# Minibinder design against the toxin MazF

The target is the toxin MazF from Lactobacillaceae.

Target sequence: MVEKTLIIEQGKIYWIDAEPHAGREEGGHSPRSGNIRRPVLVISNNRYNVGGMALVFPITSIKKMSRYLLPLKLKKPLQIILTQILGYDMVARRAKPSGFSVTSEQLDYLKQIVVHSV

Starting binder: DPLLEKLMSLVKNKASNKEVTEAARAFIEKKLKEGVSQKDANKEIRKEQVKVYNELINAKYPPPDDGKLFEGDPAAKQFYKLFLSN

In silico complex, binder last:
């Protein structure tokens, strides 16, 4: 059976493994280690992403009002954490598409956050 | 591989997100059908991508000669060499 192809695309939201687990690195099952899946927004362009690496903004369900959070139009009130850009190997973190993307206006805004942060 | 060569040409020439995605999908789907894992297919891409980026970086930001940019600082010169090496 052919595996479903993973393509990392700018503006799309993916579920990823948020933390390496000691049990997983050692191959063991650990009830306390738990695999944490977290949503992230890919801000890097597809030319950057083709090798499986991406620059991302993490997404949180924390209910805070802040200029550092960008709300998403989803079933749950999820927010992009504007101050925490990260670099991830999306293949190694078993990224799975969420089916959601930010709007083109939100993407442009997020790009400006990156520009003014470097 | 002709699909990988096409993908790298698109990366080098700053092609659109759509064109790059279509070419990347074509290459990866071919590798998956051949029994190569997604991880190994992306590793092949990453190796070639690094070569393209190194070529583009060196063409635009050539390494300083004799450490002019880092004159008098051997640690800075070593860093620049490592950062910009092919």
């Amino acid at each position: 059976m052919v595996e479903k192809t993973l393509i990392i695309e700018q503006g799309k939201i993916y579920w990823i493994d948020a933390e390496p687990h000691a049990g997983r690195e050692e191959g063991g099952h650990s009830p306390r280690s738990g695999n944490i899946r977290r949503p992230v927004l890919v801000i890097s362009n597809n030319r950057y992403n083709v090798g499986g690496m991406a620059l991302v903004f993490p997404i949180t369900s924390i209910k805070k009002m802040s200029r550092y959070l960008l709300p998403l139009k989803l079933k749950k009130p999820l927010q992009i954490i504007l101050t925490q850009i990260l670099g991830y190997d999306m293949v190694a973190r078993r990224a799975k598409p969420s089916g959601f993307s930010v709007t083109s206006e939100q993407l442009d805004y997020l790009k400006q956050i990156v520009v003014h942060s470097v | 591989d002709p699909l990988l060569e096409k993908l790298m040409s698109l990366v080098k020439n700053k092609a659109s997100n759509k064109e790059v995605t279509e070419a990347a999908r074509a290459f990866i789907e071919k590798k998956l059908k051949e029994g190569v894992s997604q991880k190994d297919a992306n590793k092949e891409i990453r190796k070639e991508q690094v070569k393209v980026y190194n070529e583009l970086i060196n063409a635009k930001y050539p390494p300083p000669d004799d450490g002019k940019l880092f004159e008098g600082d051997p640690a800075a010169k070593q860093f620049y060499k490592l950062f910009l090496s092919n």

All structures and binding outcomes here are computed predictions, not measurements.

## Step 1: T21A and K33A

With T21A and K33A in helix 2, the binder is predicted to bind more tightly than the starting design. Binder T21 lies against target I7 and E9 and hydrogen-bonds to target N46, while A21 keeps only the E9 contact. Position 33 makes no lasting contact in either form. The contacts do not explain the gain, though alanine may stabilize the helix. Both swaps enter the parent sequence, the best design so far.

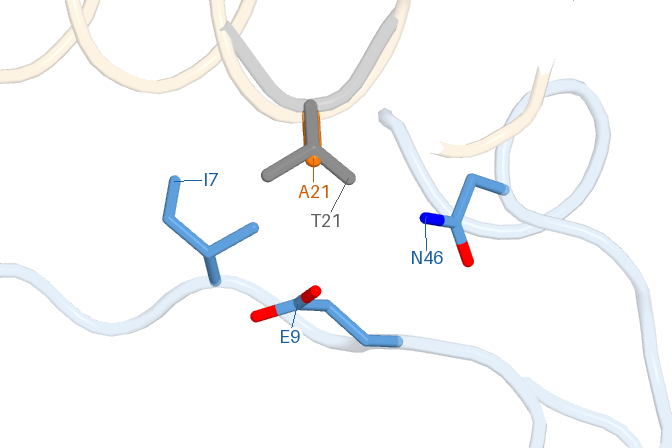
T21A beside target I7, E9 and N46, with the old side chain in gray, the new one in orange and target residues in blue. The close-ups each come from a single predicted structure, whose polar contacts are dashed; the discussion ignores those that don't recur across predictions.

## Step 2: V20N and R46Q

The pair V20N and R46Q underperforms in silico and is dropped. In the parent sequence, V20 in helix 2 rests against target N46 and R47. R46 in helix 3 hydrogen-bonds to the backbone of target G51 and forms a salt bridge with target D89. The variant cannot be placed reliably on MazF, so lost nonpolar packing and lost charge are only possible causes.

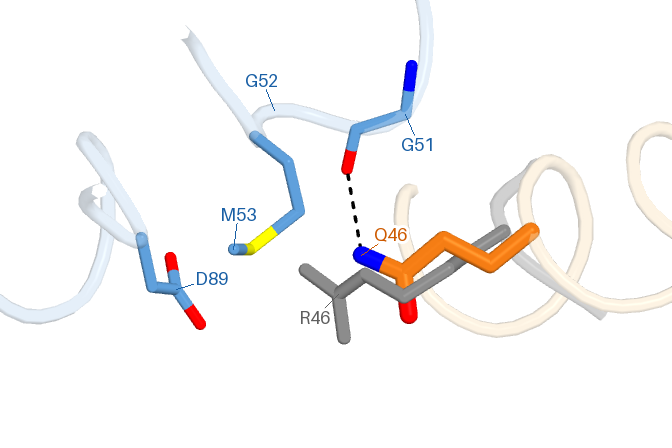
R46Q with target G51, G52, M53 and D89.

## Step 3: V20Q and N42L

Swapping in V20Q and N42L gives a binder predicted to bind far more weakly, and neither is kept. Binder N42, in helix 3, hydrogen-bonds to the backbone of target V50 and touches G51 and V91. A leucine side chain cannot make that bond, and glutamine makes position 20 larger and polar. Either could matter, but no dependable bound structure emerges.

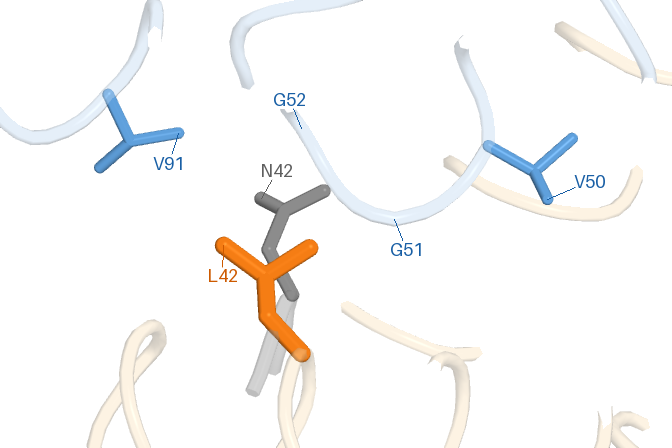
N42L with target V50, G51, G52 and V91.

## Step 4: L32K and D65E

A design carrying L32K and D65E outperforms the parent sequence in silico. In helix 2, L32 simply leans on target T5, whereas K32 hydrogen-bonds to T5 and to the backbone of target E3. Lysine plausibly suits this polar stretch near the target's N-terminus. Binder loop position 65 has no stable contact before or after, but its share of the gain cannot be separated. Both swaps are carried forward.

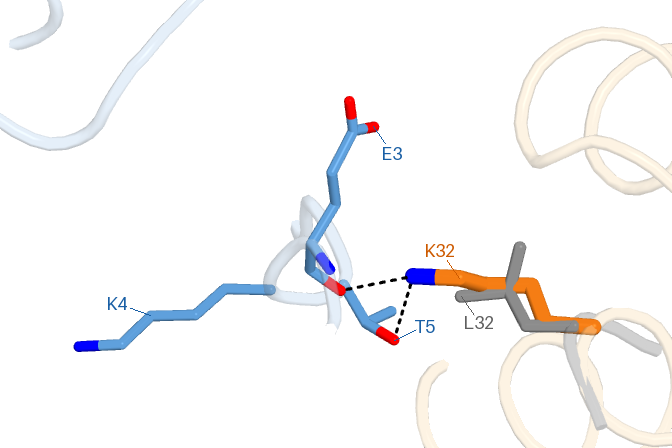
L32K with target E3, K4 and T5.

## Step 5: N17E and R46K

After N17E and R46K, the binder is predicted to bind more weakly, so the parent sequence stays. In helix 2, E17 keeps the hydrogen bonds to target N46 and adds a salt bridge with target R47, but loses the bond to target Q10. Binder K46 trades the hydrogen bond to target G51 for a salt bridge with D89, and binder A15 loses its backbone bond to R47. The new charge pairs apparently do not make up for the lost hydrogen bonds.

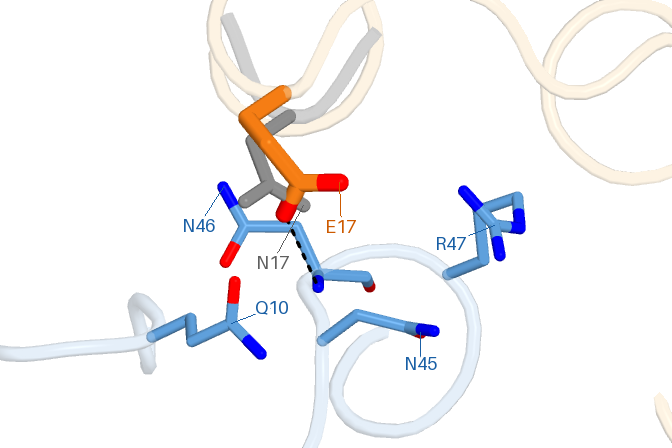
N17E with target Q10, N45, N46 and R47.

## Step 6: K14Y and V20Q

Combining K14Y with V20Q underperforms by a wide margin in silico, and both are discarded. In the parent sequence, loop residue K14 lies along target R47, which binder V20 also touches. The variant's placement is too uncertain to read contacts from. That has now happened with each polar replacement of V20, suggesting a need for a compact nonpolar residue, although a second swap is present every time.

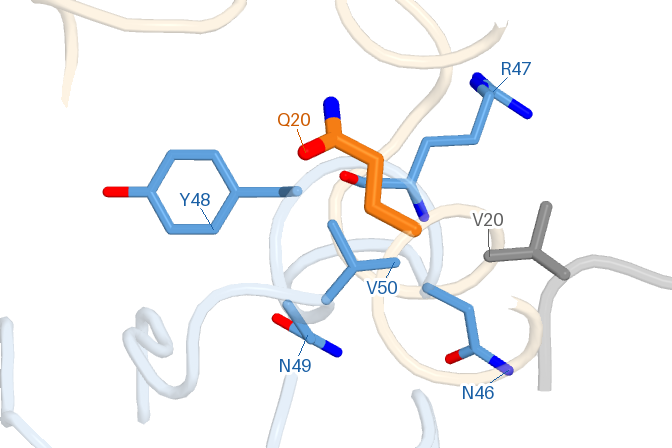
V20Q, with the variant laid onto the earlier design's pose, beside target N46 through V50.

## Step 7: L7F and K14I

The L7F and K14I variant is predicted to bind much more weakly and is set aside. Before the swaps, L7 in helix 1 meets target V50 and K14 meets target R47; afterwards there is no trustworthy binding mode. Phenylalanine may be too bulky, or branched isoleucine may fit the loop poorly. Both K14 replacements accompany large losses, but neither is tested alone.

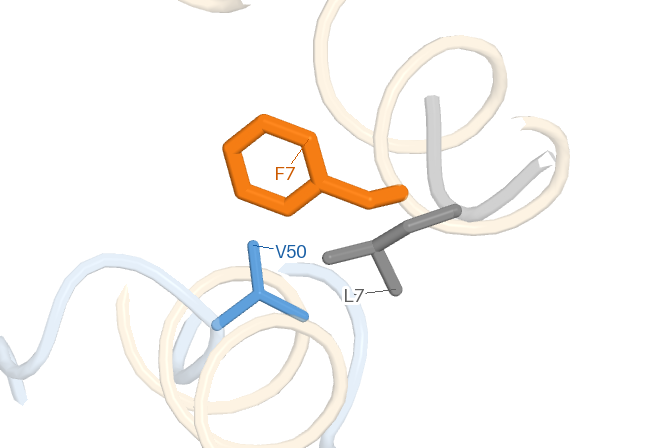
L7F near target V50, with the variant overlaid on the earlier design's pose.

## Step 8: A15M and A21V

Together, A15M and A21V underperform heavily in silico and are not retained. Loop residue M15 preserves the backbone hydrogen bond to target R47. Binder V21 reaches target I7 and N46 as well as E9, and binder A24 now touches target V50. However, binder N17 loses its bond to target Q10 and its backbone bond to N46, while binder V11 leaves R47. The added bulk may push these neighbors out of position.

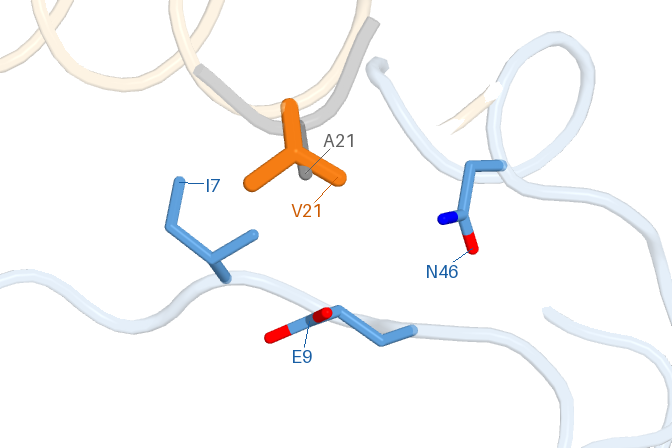
A21V with target I7, E9 and N46.

## Step 9: R25K and R46Y

R25K and R46Y leave predicted binding about the same, and the parent sequence is unchanged. In helix 2, K25 sits against target I7 as arginine does. Binder Y46 gives up the hydrogen bond to target G51 but lies against both G51 and M53, so ring packing may offset the missing bond.

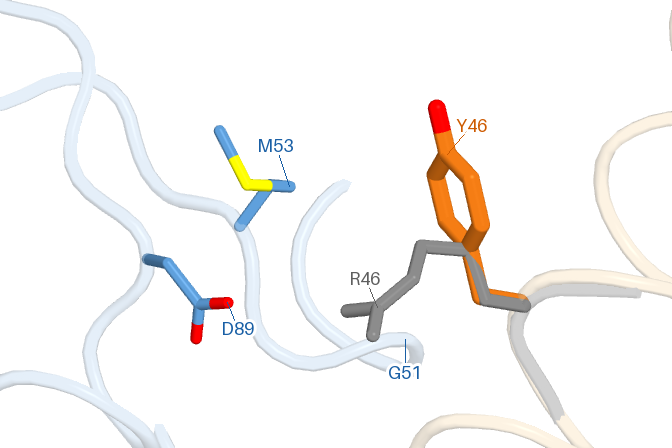
R46Y with target G51, M53 and D89.

## Step 10: Q38N and I45V

Shortening two helix 3 side chains with Q38N and I45V yields a design predicted to bind more weakly. Binder N38 still hydrogen-bonds to the backbone of target L6, and V45 still covers target V50 and G51. Binder K39 and R46 even gain contacts with target V91 and M53, respectively. These contacts do not account for the loss, though shorter side chains may fit less snugly. Neither swap is kept.

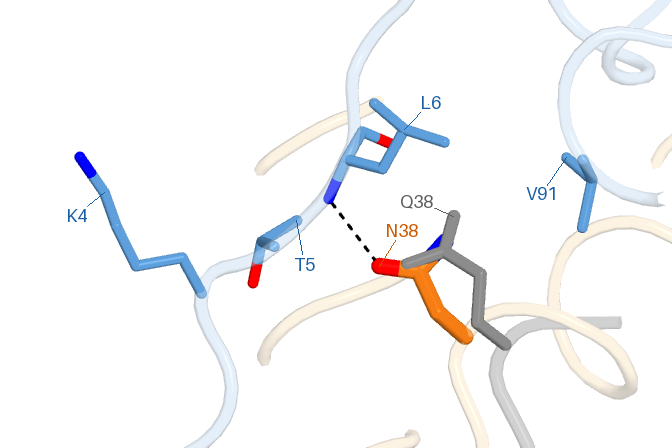
Q38N with target K4, T5, L6 and V91.

## Step 11: L10K and Y53F

With L10K in helix 1 and Y53F in helix 3, the design roughly matches the parent sequence in silico. In both forms, position 10 only grazes target R47, and position 53 only grazes R47 and Y48. Binder L7 and V11 lose touch with target V50, and A15 loses its bond to R47, at no evident cost. The swaps are not adopted.

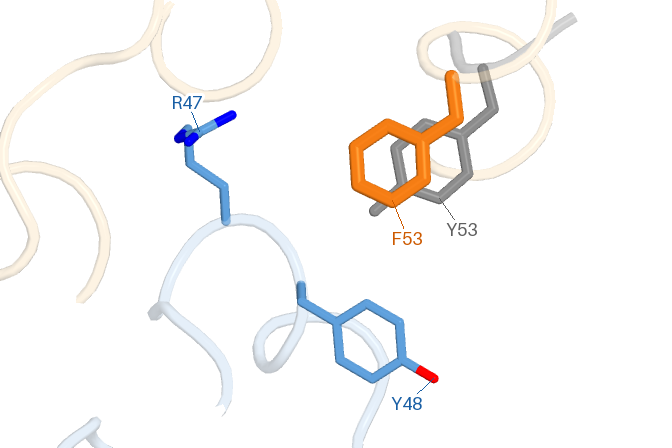
Y53F with target R47 and Y48.

## Step 12: P62I

The single swap P62I gives a binder predicted to bind far more tightly, and it joins the parent sequence. Neither residue at this loop position makes a lasting target contact, but the binder shifts on MazF. Binder P64 now meets target Y48, and binder D66 settles against target D89 and hydrogen-bonds to its backbone. Binder V11 and Q49 leave target V50, and A21 leaves target E9. Proline restricts the backbone, so replacing it probably lets the loop take a shape that fits the target better.

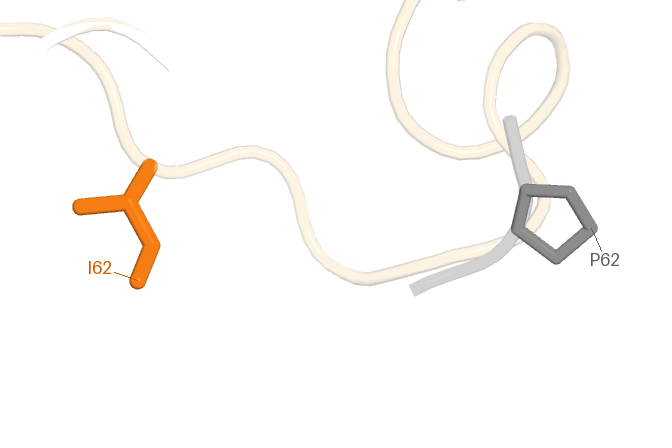
P62I, with the old binder laid onto the new pose and no target residue close enough to draw.

## Step 13: A15G

On its own, A15G makes little difference to predicted binding and is not taken up. The binder's hydrogen bond from this position to target R47 uses the backbone, and glycine preserves it. Alanine's methyl group seems dispensable.

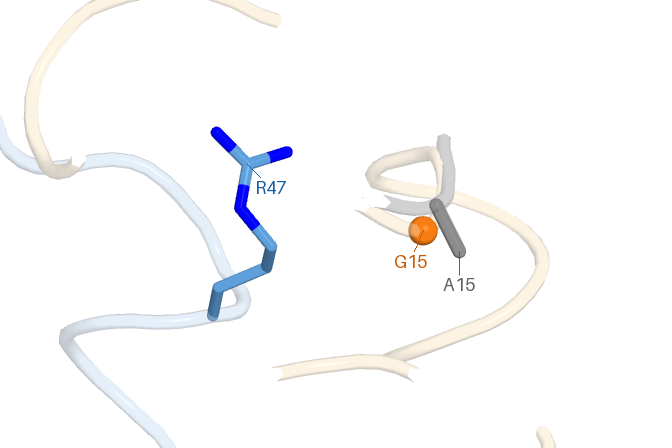
A15G with target R47.

## Step 14: I28L and D66H

Introducing I28L and D66H makes the design underperform sharply in silico, so both are dropped. In helix 2, L28 touches target T5 as isoleucine does. Binder D66 bonds to the backbone of target D89 and forms a salt bridge with target R93, while H66 holds on to neither. The binder shifts, and its E29, R46 and P64 lose contacts with target T5, D89 and Y48, respectively, though V11 regains target V50. Losing the carboxylate that anchors the loop is the likelier cause.

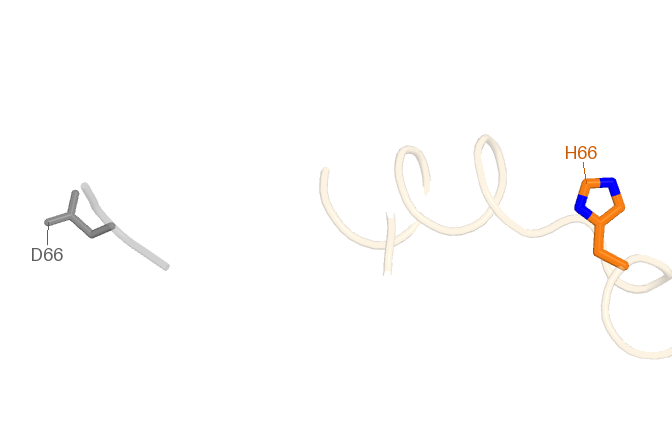
D66H, with the old binder overlaid on the new pose and no target residue near enough to show.

## Step 15: A15G and E71K

When A15G is paired with E71K, the binder is predicted to bind more weakly, and the parent sequence stands. G15 keeps its bond to target R47, and loop position 71 has no stable contact in either form. Farther along the binder, F79 leaves target V114, and K81 and S85 lose their backbone bonds to R47. Since A15G alone is neutral, the charge reversal is probably responsible, perhaps by unsettling the binder's C-terminal region.

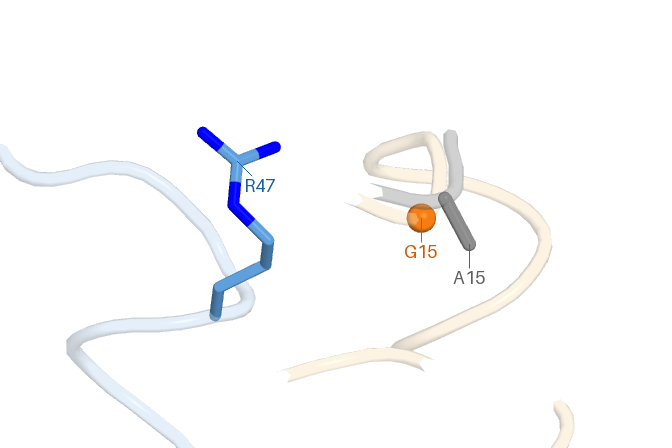
A15G beside target R47.

## Step 16: L84V

L84V, in helix 4, greatly underperforms in silico and is rejected. Binder L84 nestles against target I43, K111 and V114 while its backbone hydrogen-bonds to target Q10. V84 keeps none of this, suggesting that valine is too short for this largely nonpolar patch. Binder P64 and D66 also release target Y48 and D89, and the contacts lost in step 12 return.

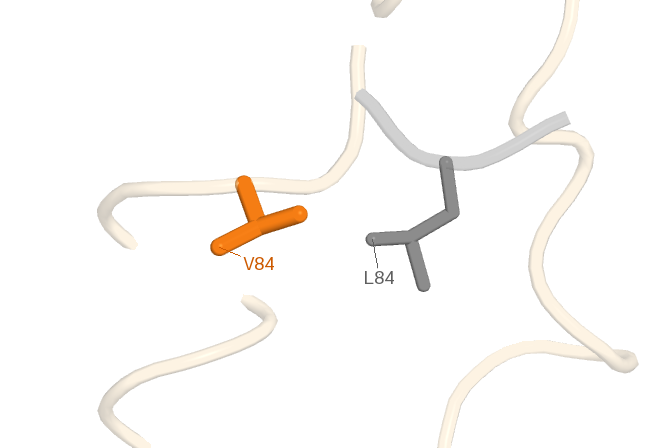
L84V, with the old binder laid onto the new pose and no target residue within drawing range.

## Step 17: K39R and Q49M

With K39R and Q49M in helix 3, the design is predicted to bind far more weakly, and neither swap is kept. Position 39 only brushes target V91 either way. Binder Q49 hydrogen-bonds to the backbone of target R47 and Y48, whereas M49 merely rests on V50. Binder L69 also loses contact with target L86. The missing amide is the likelier cause, since methionine cannot replace its hydrogen bonds.

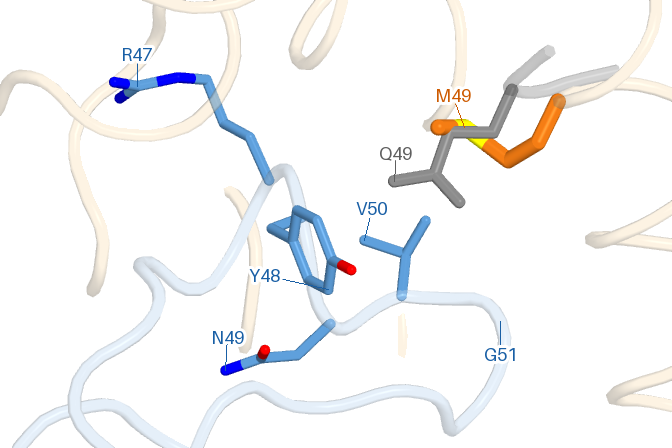
Q49M with target R47 through G51.

## Final design

The best design comes from step 12. It carries T21A, L32K, K33A, P62I and D65E, and is predicted to bind far more tightly than the start, with a confidently modelled interface.

Final sequence: DPLLEKLMSLVKNKASNKEVAEAARAFIEKKKAEGVSQKDANKEIRKEQVKVYNELINAKYIPPEDGKLFEGDPAAKQFYKLFLSN

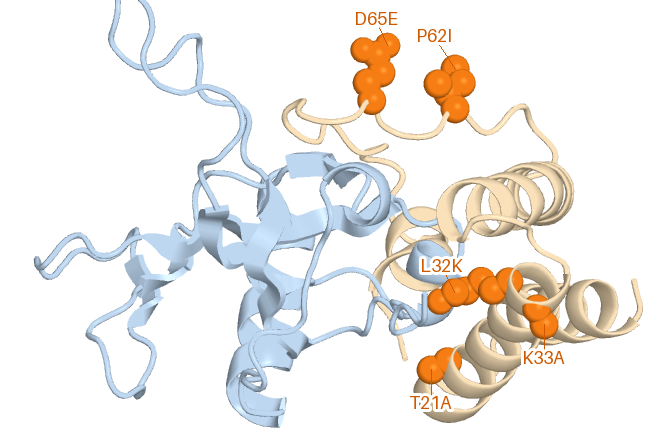
The whole final complex, with the target in pale blue, the binder in pale orange and side chains that differ from the start as orange spheres.

## What MazF wants from a binder

The predictions favor a binder that surrounds target N45 to G51 with hydrogen bonds and closely fitted nonpolar groups. That means amides at binder N17, N42 and Q49, beside aliphatic L7, V20 and I45. Along the target's N-terminus, they favor the long polar side chains of binder K32 and Q38. These preferences are inferred from paired swaps.

The clearest single-swap evidence favors isoleucine over proline at binder position 62, and leucine over valine at 84, against target I43, K111 and V114. The loop between them appears to need an acidic D66 facing target R93. In the final model, binder G67, K68 and F70 also pair backbone to backbone with the target strand at I85 and G87.

The predictions argue against polar residues at binder position 20, added bulk at 15 and 21 together, shorter side chains at 38 and 45 together, and lysine at 71. They also advise caution in replacing K14 or the interface amides, since extra packing or salt bridges often fail to offset lost hydrogen bonds in these models.